# Side chains at the interface of a carrier domain and a minibinder

Target, a carrier domain-containing protein from Methylobacteriaceae (possibly one domain of it): MELTDADRIEEYIAGFISKELGIPESDVDYDLNFGAFGLSSMSGMKLVGRLEEELQTKIKPSMLFENPTISKLAEAIAARGSTSNAA

Starting minibinder, 93 residues: SKEFDSASEFMKYLEENEEEKKKEGGVAIEFEDDGGPWFFIYHKGEKTLLDPAEAKELLKKIMSEEDVEKLFENPDEEIVKKAQDAINEYLNQ

Predicted starting complex, target first:
Amino acid sequence: MELTDADRIEEYIAGFISKELGIPESDVDYDLNFGAFGLSSMSGMKLVGRLEEELQTKIKPSMLFENPTISKLAEAIAARGSTSNAA
Amino acid sequence: SKEFDSASEFMKYLEENEEEKKKEGGVAIEFEDDGGPWFFIYHKGEKTLLDPAEAKELLKKIMSEEDVEKLFENPDEEIVKKAQDAINEYLNQ
């Protein structure tokens, strides 16, 4: 499955957060601000860097702080990477 | 005045400049194209990254509103140094 769909990007992010924080993926809240459940801005930037590699695209640092939840970040990334393809 | 259109490049830059930043008091203020300043803070052996919203909230506690506005809208070397000094003073109180 290609990592160009918002749902797949959400799953990728949730998996990263699960490993980074040591919590089950089922406990990862897709609508809670990253800082509120303990993800540092440092870890968030590492995540975005991993997404850049997986998607082979550049993602600005500002996208993370403007979209500080799994749902928002995944939607924003999908909109930039493949919105024309998804419509 | 660095411009970063990639999170990977931004983080690589911060990591590569870590030792210089520790010598200069441990506070780096880095700008990216479409956002405000990010703070990379090295204090007591810990690294902290603040995004522009977090940075603004910190600065509002320790600098005048005018100085915060200048840092975010029309920065120069003087205001950057002033912000770095203010953060160091705050962290060492």
């Amino acid at each position: 499955m290609e990592l160009t769909d918002a749902d797949r990007i959400e799953e990728y992010i949730a998996g990263f957060i699960s490993k980074e924080l040591g919590i089950p993926e089922s406990d990862v809240d897709y609508d809670l601000n990253f800082g509120a459940f303990g993800l540092s801005s440092m870890s968030g930037m590492k995540l975005v860097g991993r997404l850049e590699e997986e998607l082979q695209t550049k993602i600005k640092p500002s996208m993370l702080f403007e979209n500080p939840t799994i749902s928002k970040l995944a939607e924003a990334i999908a909109a930039r990477g493949s919105t024309s393809n998804a419509a | 005045s660095k411009e970063f259109d990639s999170a990977s490049e931004f983080m690589k830059y911060l990591e590569e400049n870590e030792e210089e930043k520790k010598k200069e008091g441990g506070v780096a203020i880095e700008f990216e194209d479409d956002g405000g300043p990010w703070f990379f803070i090295y204090h007591k052996g810990e690294k902290t990254l603040l995004d522009p919203a977090e940075a603004k909230e910190l600065l509002k506690k320790i600098m005048s509103e005018e100085d915060v506005e200048k840092l975010f809208e029309n920065p120069d070397e003087e205001i950057v140094k002033k912000a770095q000094d203010a953060i160091n003073e705050y962290l060492n109180q």

The site is mostly helical. The target's M42, M45, V48, P61 and F65 offer a nonpolar surface, while its S41, E52, K58, K60 and S62 offer hydrogen bonds and charges. The starting binder meets them with its first helix, its third and fourth strands, several loops and the beginning of its second helix.

All structures and outcomes here come from computational prediction, not measurement, and real binding may differ. Each design changes the baseline, meaning the best binder so far.

## K21L

Q: What does K21L, in the binder's first helix, do to the starting design?

A: It is predicted to bind better and becomes the baseline. Neither side chain holds a contact with the target, so the benefit is probably indirect. Elsewhere, binder L14 now meets target M42 and binder F31 meets target M45, while binder S6 loses its hold on target E52 and K58.

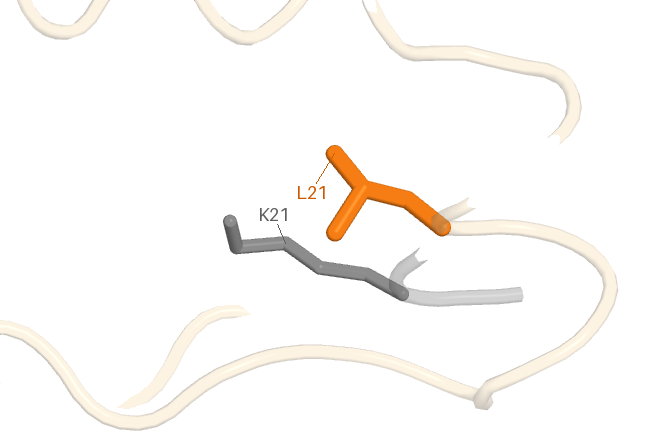
K21L with the old binder laid onto the new pose, old side chain gray and new orange; target residues, blue in close-ups, are too distant to appear. Dashes in these pictures mark polar contacts in a single prediction; the discussion ignores those that don't recur across predictions.

## G26V

Q: How does G26V fare in the second strand?

A: Predicted binding is better, and the change carries forward. Position 26 makes no lasting target contact before or after. Valine generally suits strands better than flexible glycine and may steady the fold, though the contacts offer no explanation.

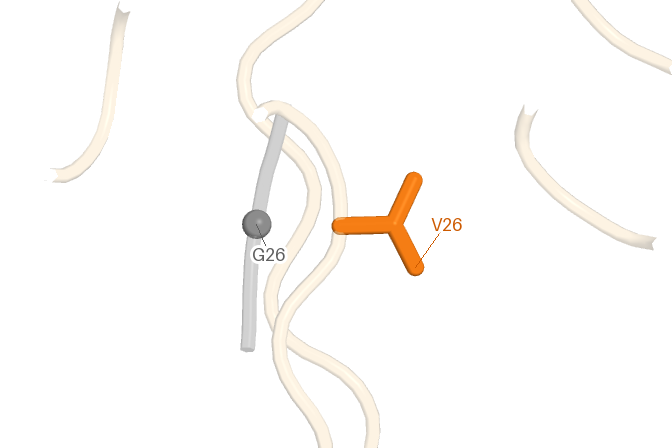
G26V, with no target residue near enough to draw.

## A7P and E54D

Q: What happens with A7P in the first helix and E54D in the second?

A: The pair is predicted to bind worse. Proline keeps alanine's contacts with target M45 and V48 and also presses against E52 and P61, but it has no backbone NH to donate. The shorter D54 loses the hydrogen bond to target S41, as does binder D51. Either change could be responsible.

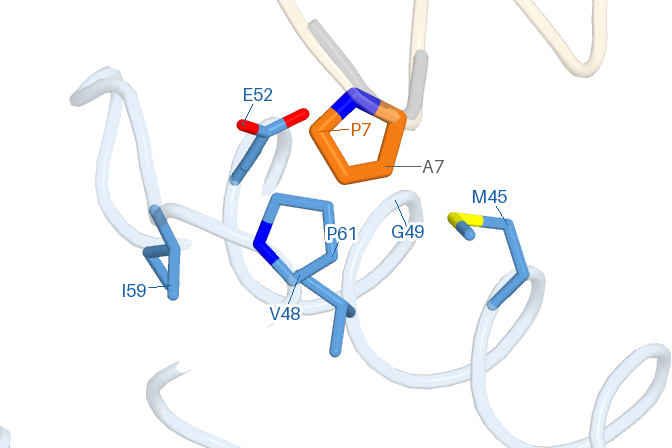
A7P among target M45, V48, G49, E52, I59 and P61.

## F10R

Q: What follows from F10R in the first helix?

A: This design is predicted to bind far worse. Binder F10 rests against target M45, whereas the arginine variant cannot be placed reliably on the target. A charged group is probably a poor substitute for an aromatic ring beside this nonpolar surface.

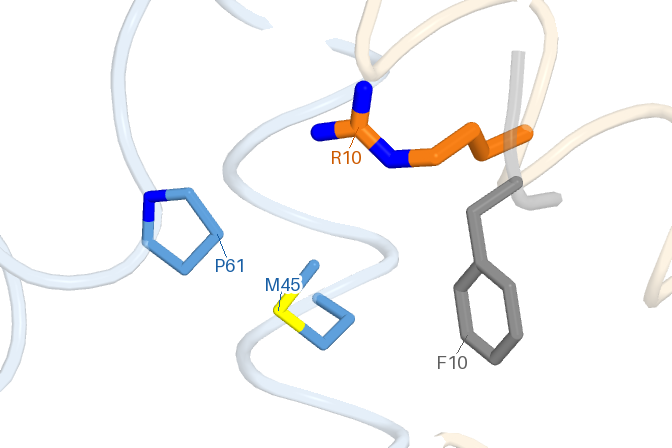
F10R with target M45 and P61.

## L14A and E54T

Q: How do L14A in the first helix and E54T in the second perform together?

A: They are predicted to make binding worse. Alanine gives up leucine's contact with target M42, and the hydrogen bonds from binder positions 54 and 51 to target S41 disappear. Binder F10 reaches M42 and binder L49 forms a backbone hydrogen bond to S41, apparently without making up the loss. The cost cannot be assigned to one change.

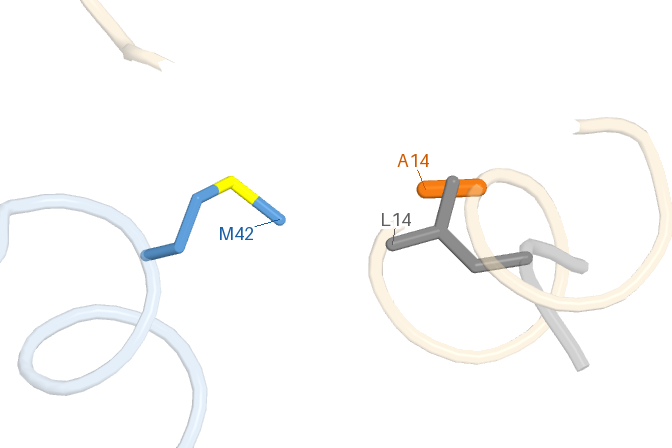
L14A beside target M42.

## D51K

Q: What does reversing a charge with D51K do in the loop before the second helix?

A: Predicted binding stays about the same, so the baseline stands. Lysine lies against target F65 as aspartate does, but drops the hydrogen bond to target S41. That bond from position 51 therefore seems dispensable.

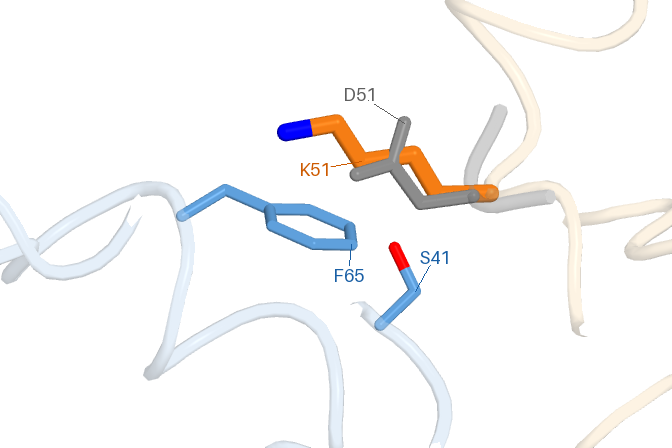
D51K with target S41 and F65.

## L49A

Q: What is the effect of L49A in the fourth strand?

A: The design is predicted to bind worse. Leucine spans target S41, M42 and M45, while alanine reaches only M42. Binder D33 and D34 also lose contacts with target K60. The larger nonpolar side chain probably helps by covering both methionines.

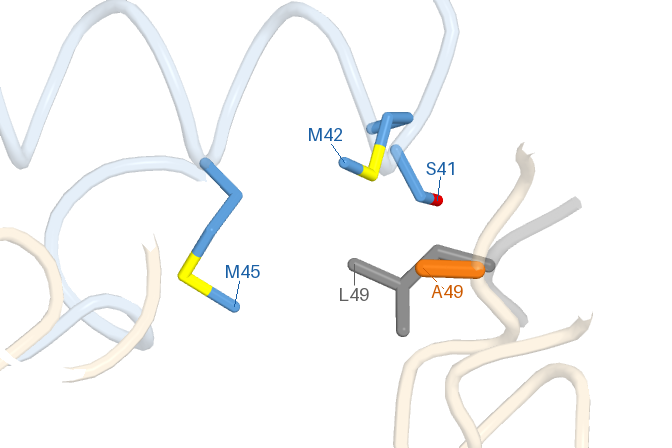
L49A with target S41, M42 and M45.

## A7E and F31Y

Q: What about A7E in the first helix with F31Y in the second strand?

A: Far worse binding is predicted. In the baseline, A7 sits against target M45 and V48, and F31 against target M45 and P61. The variant has no trustworthy bound arrangement to compare. Both changes bring polar groups to nonpolar contacts, a plausible cause, but their effects cannot be separated.

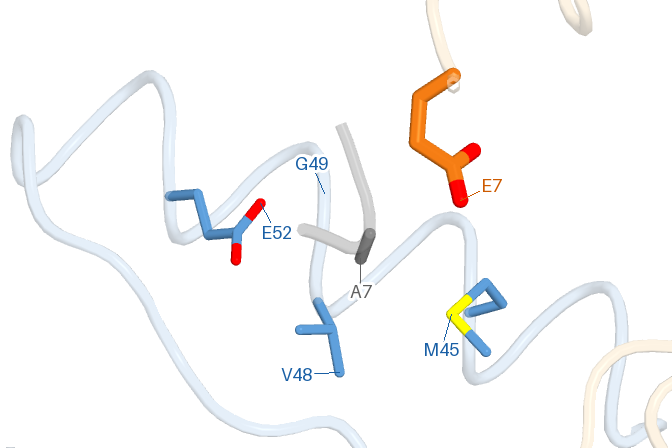
A7E, with the variant laid onto the earlier design's pose, near target M45, V48, G49 and E52.

## S8T and K47W

Q: How does the binder respond to S8T in the first helix and K47W in the fourth strand?

A: It is predicted to bind far worse. Threonine preserves serine's hydrogen bonds to target E52 and the backbone of G49. Binder K47 only grazes target M42, and tryptophan makes no persistent contact. These small differences do not explain so large a drop or show which change causes it.

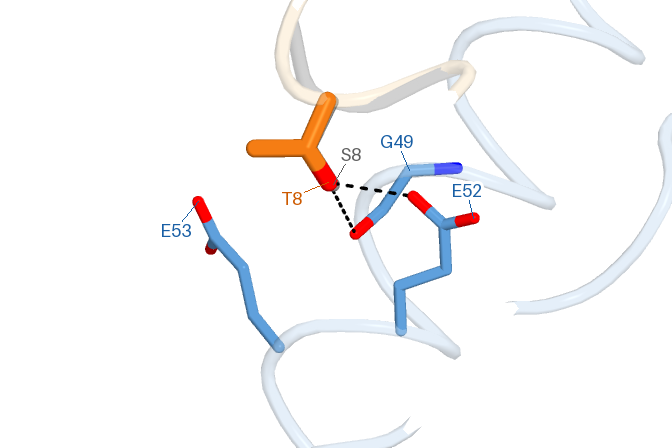
S8T with target G49, E52 and E53.

## D51N

Q: What happens when D51N removes a charge from the loop before the second helix?

A: The design is predicted to bind about as well as the baseline and is not kept. Asparagine retains both the hydrogen bond to target S41 and the contact with F65, suggesting that the negative charge contributes little.

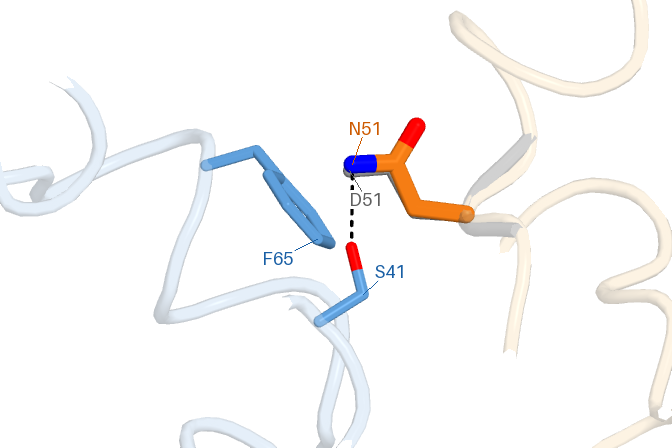
D51N with target S41 and F65.

## S6Y

Q: What does S6Y do just ahead of the first helix?

A: Predicted binding is worse. Serine only brushes target E52, whereas tyrosine lies against E52 and K58, and binder S8 gains contact with target E53. The added contacts do not account for the decline, though an aromatic ring may be poorly matched to these charged neighbors.

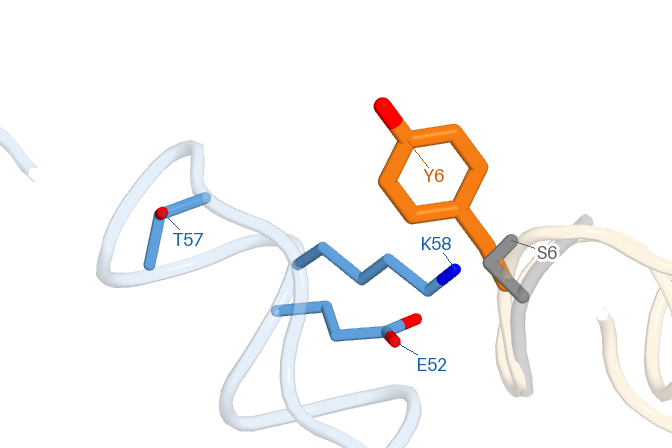
S6Y with target E52, T57 and K58.

## F40L and D51A

Q: What comes of F40L in the third strand together with the loop change D51A?

A: The pair is predicted to bind better, and both changes enter the baseline. Leucine touches target M42 more lightly than phenylalanine does, while binder K47 now settles against that methionine. Alanine keeps the contact with target F65 and gives up the hydrogen bond to S41. An easier fit around M42 or a nonpolar neighbor for F65 could help, but neither change is tested alone.

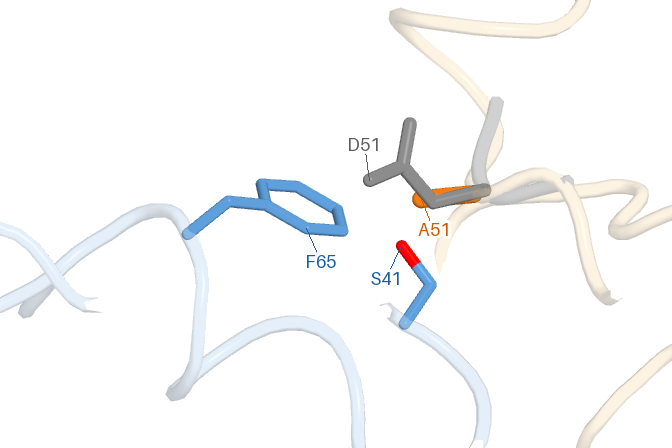
D51A with target S41 and F65.

## F10L and A51N

Q: How do F10L in the first helix and the loop change A51N compare with this baseline?

A: Together they are predicted to make binding worse. Leucine still meets target M45, and asparagine regains the hydrogen bond to target S41 while staying against F65. However, binder K47 leaves target M42, and binder S8 trades its packing against target G49 and E52 for a hydrogen bond to the G49 backbone. Looser packing may matter, though its source is unresolved.

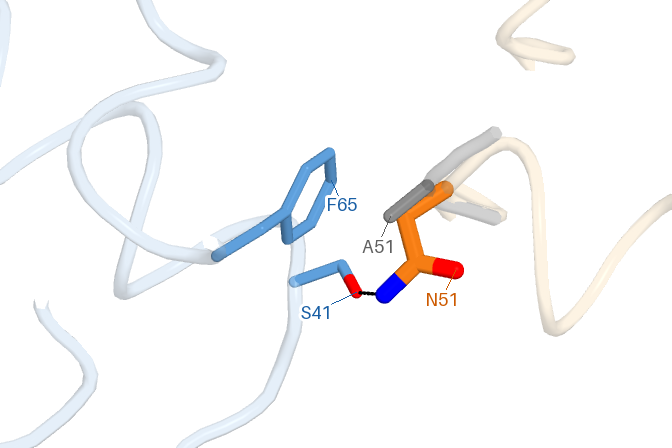
A51N with target S41 and F65.

## G35I

Q: What does G35I do in the loop between the second and third strands?

A: It leaves predicted binding essentially unchanged and is not carried forward. Glycine has no regular target partner, while isoleucine reaches target S62. A nonpolar group probably gains little from touching this small polar residue.

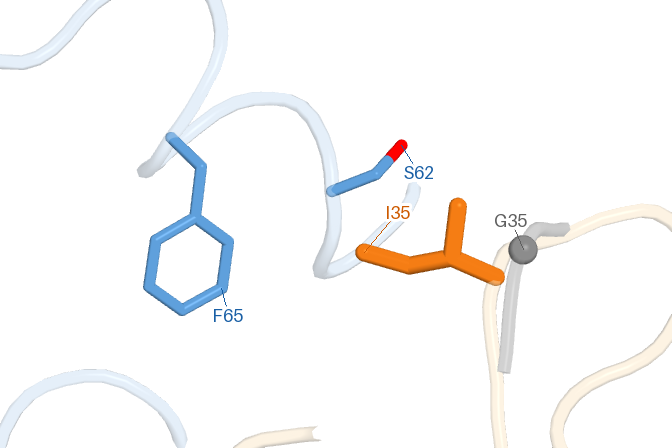
G35I with target S62 and F65.

## D5E

Q: What is the result of D5E in the binder's opening loop?

A: About the same binding is predicted, so aspartate stays. Its salt bridge with target K58 gives way to a backbone hydrogen bond with that residue in the glutamate variant. The salt bridge appears replaceable.

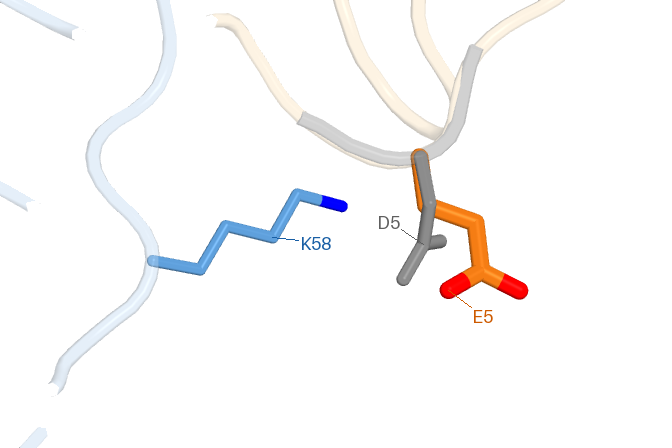
D5E beside target K58.

## L14I and G35I

Q: What happens when L14I in the first helix joins the loop change G35I?

A: The design is predicted to bind much like the baseline, and neither change is kept. Binder I14 preserves leucine's contact with target M42, and I35 again reaches target S62. Since G35I alone makes little difference, position 14 seems to accept either nonpolar isomer.

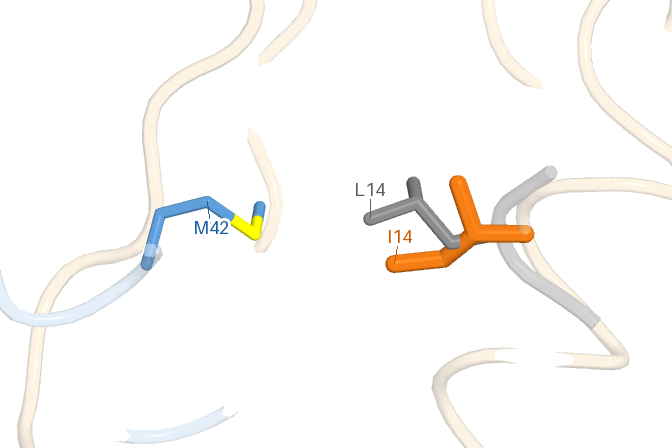
L14I beside target M42.

## E54Q

Q: How does E54Q fare in the second helix?

A: Predicted binding holds roughly level, and the baseline remains. Glutamine has glutamate's reach and keeps the hydrogen bond to target S41, which the shorter aspartate and threonine lose. Length seems more important than charge for this bond.

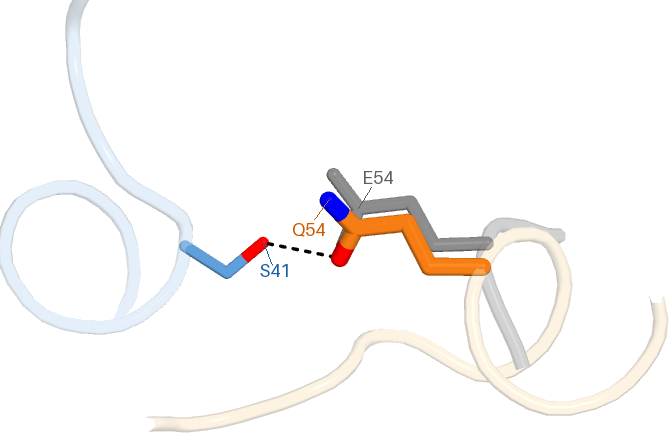
E54Q beside target S41.

## What the target wants from a binder

The best design carries K21L, G26V, F40L and D51A. It is predicted to bind far better than the start, with a confidently modelled interface.

Final sequence: SKEFDSASEFMKYLEENEEELKKEGVVAIEFEDDGGPWFLIYHKGEKTLLAPAEAKELLKKIMSEEDVEKLFENPDEEIVKKAQDAINEYLNQ

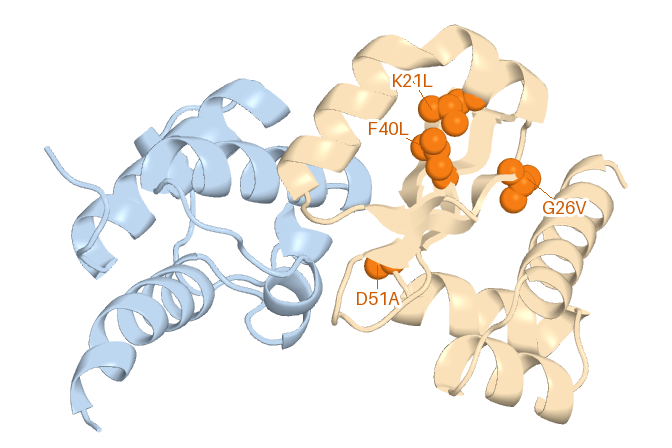
The final complex, with the target pale blue, the binder pale orange and side chains that differ from the start as orange spheres.

The predictions favor nonpolar cover over target M42, M45, V48, P61 and F65. The binder supplies it with a small A7, aromatic F10, F31 and W38, and aliphatic M11, L14 and L49. Single changes support a nonpolar residue at position 10 and bulk at 49. Evidence for 7, 14 and 31 comes from paired changes, and for 11 and 38 from contacts alone.

Around that center, the favored design makes hydrogen bonds from binder S8 to target E52, from binder D34 to target S62, and from a long polar side chain at binder position 54 to target S41. Binder position 51 tolerates varied side chains against target F65. Away from the interface, the predictions prefer leucine at 21 and valine at 26.

They disfavor arginine at binder position 10, alanine at 49 and tyrosine at 6. Paired changes also caution against proline or glutamate at 7, tyrosine at 31, shorter side chains at 14 and 54, F10L with A51N, and S8T with K47W. Overall, the predictions favor keeping the target's methionines covered over adding contacts at the polar rim.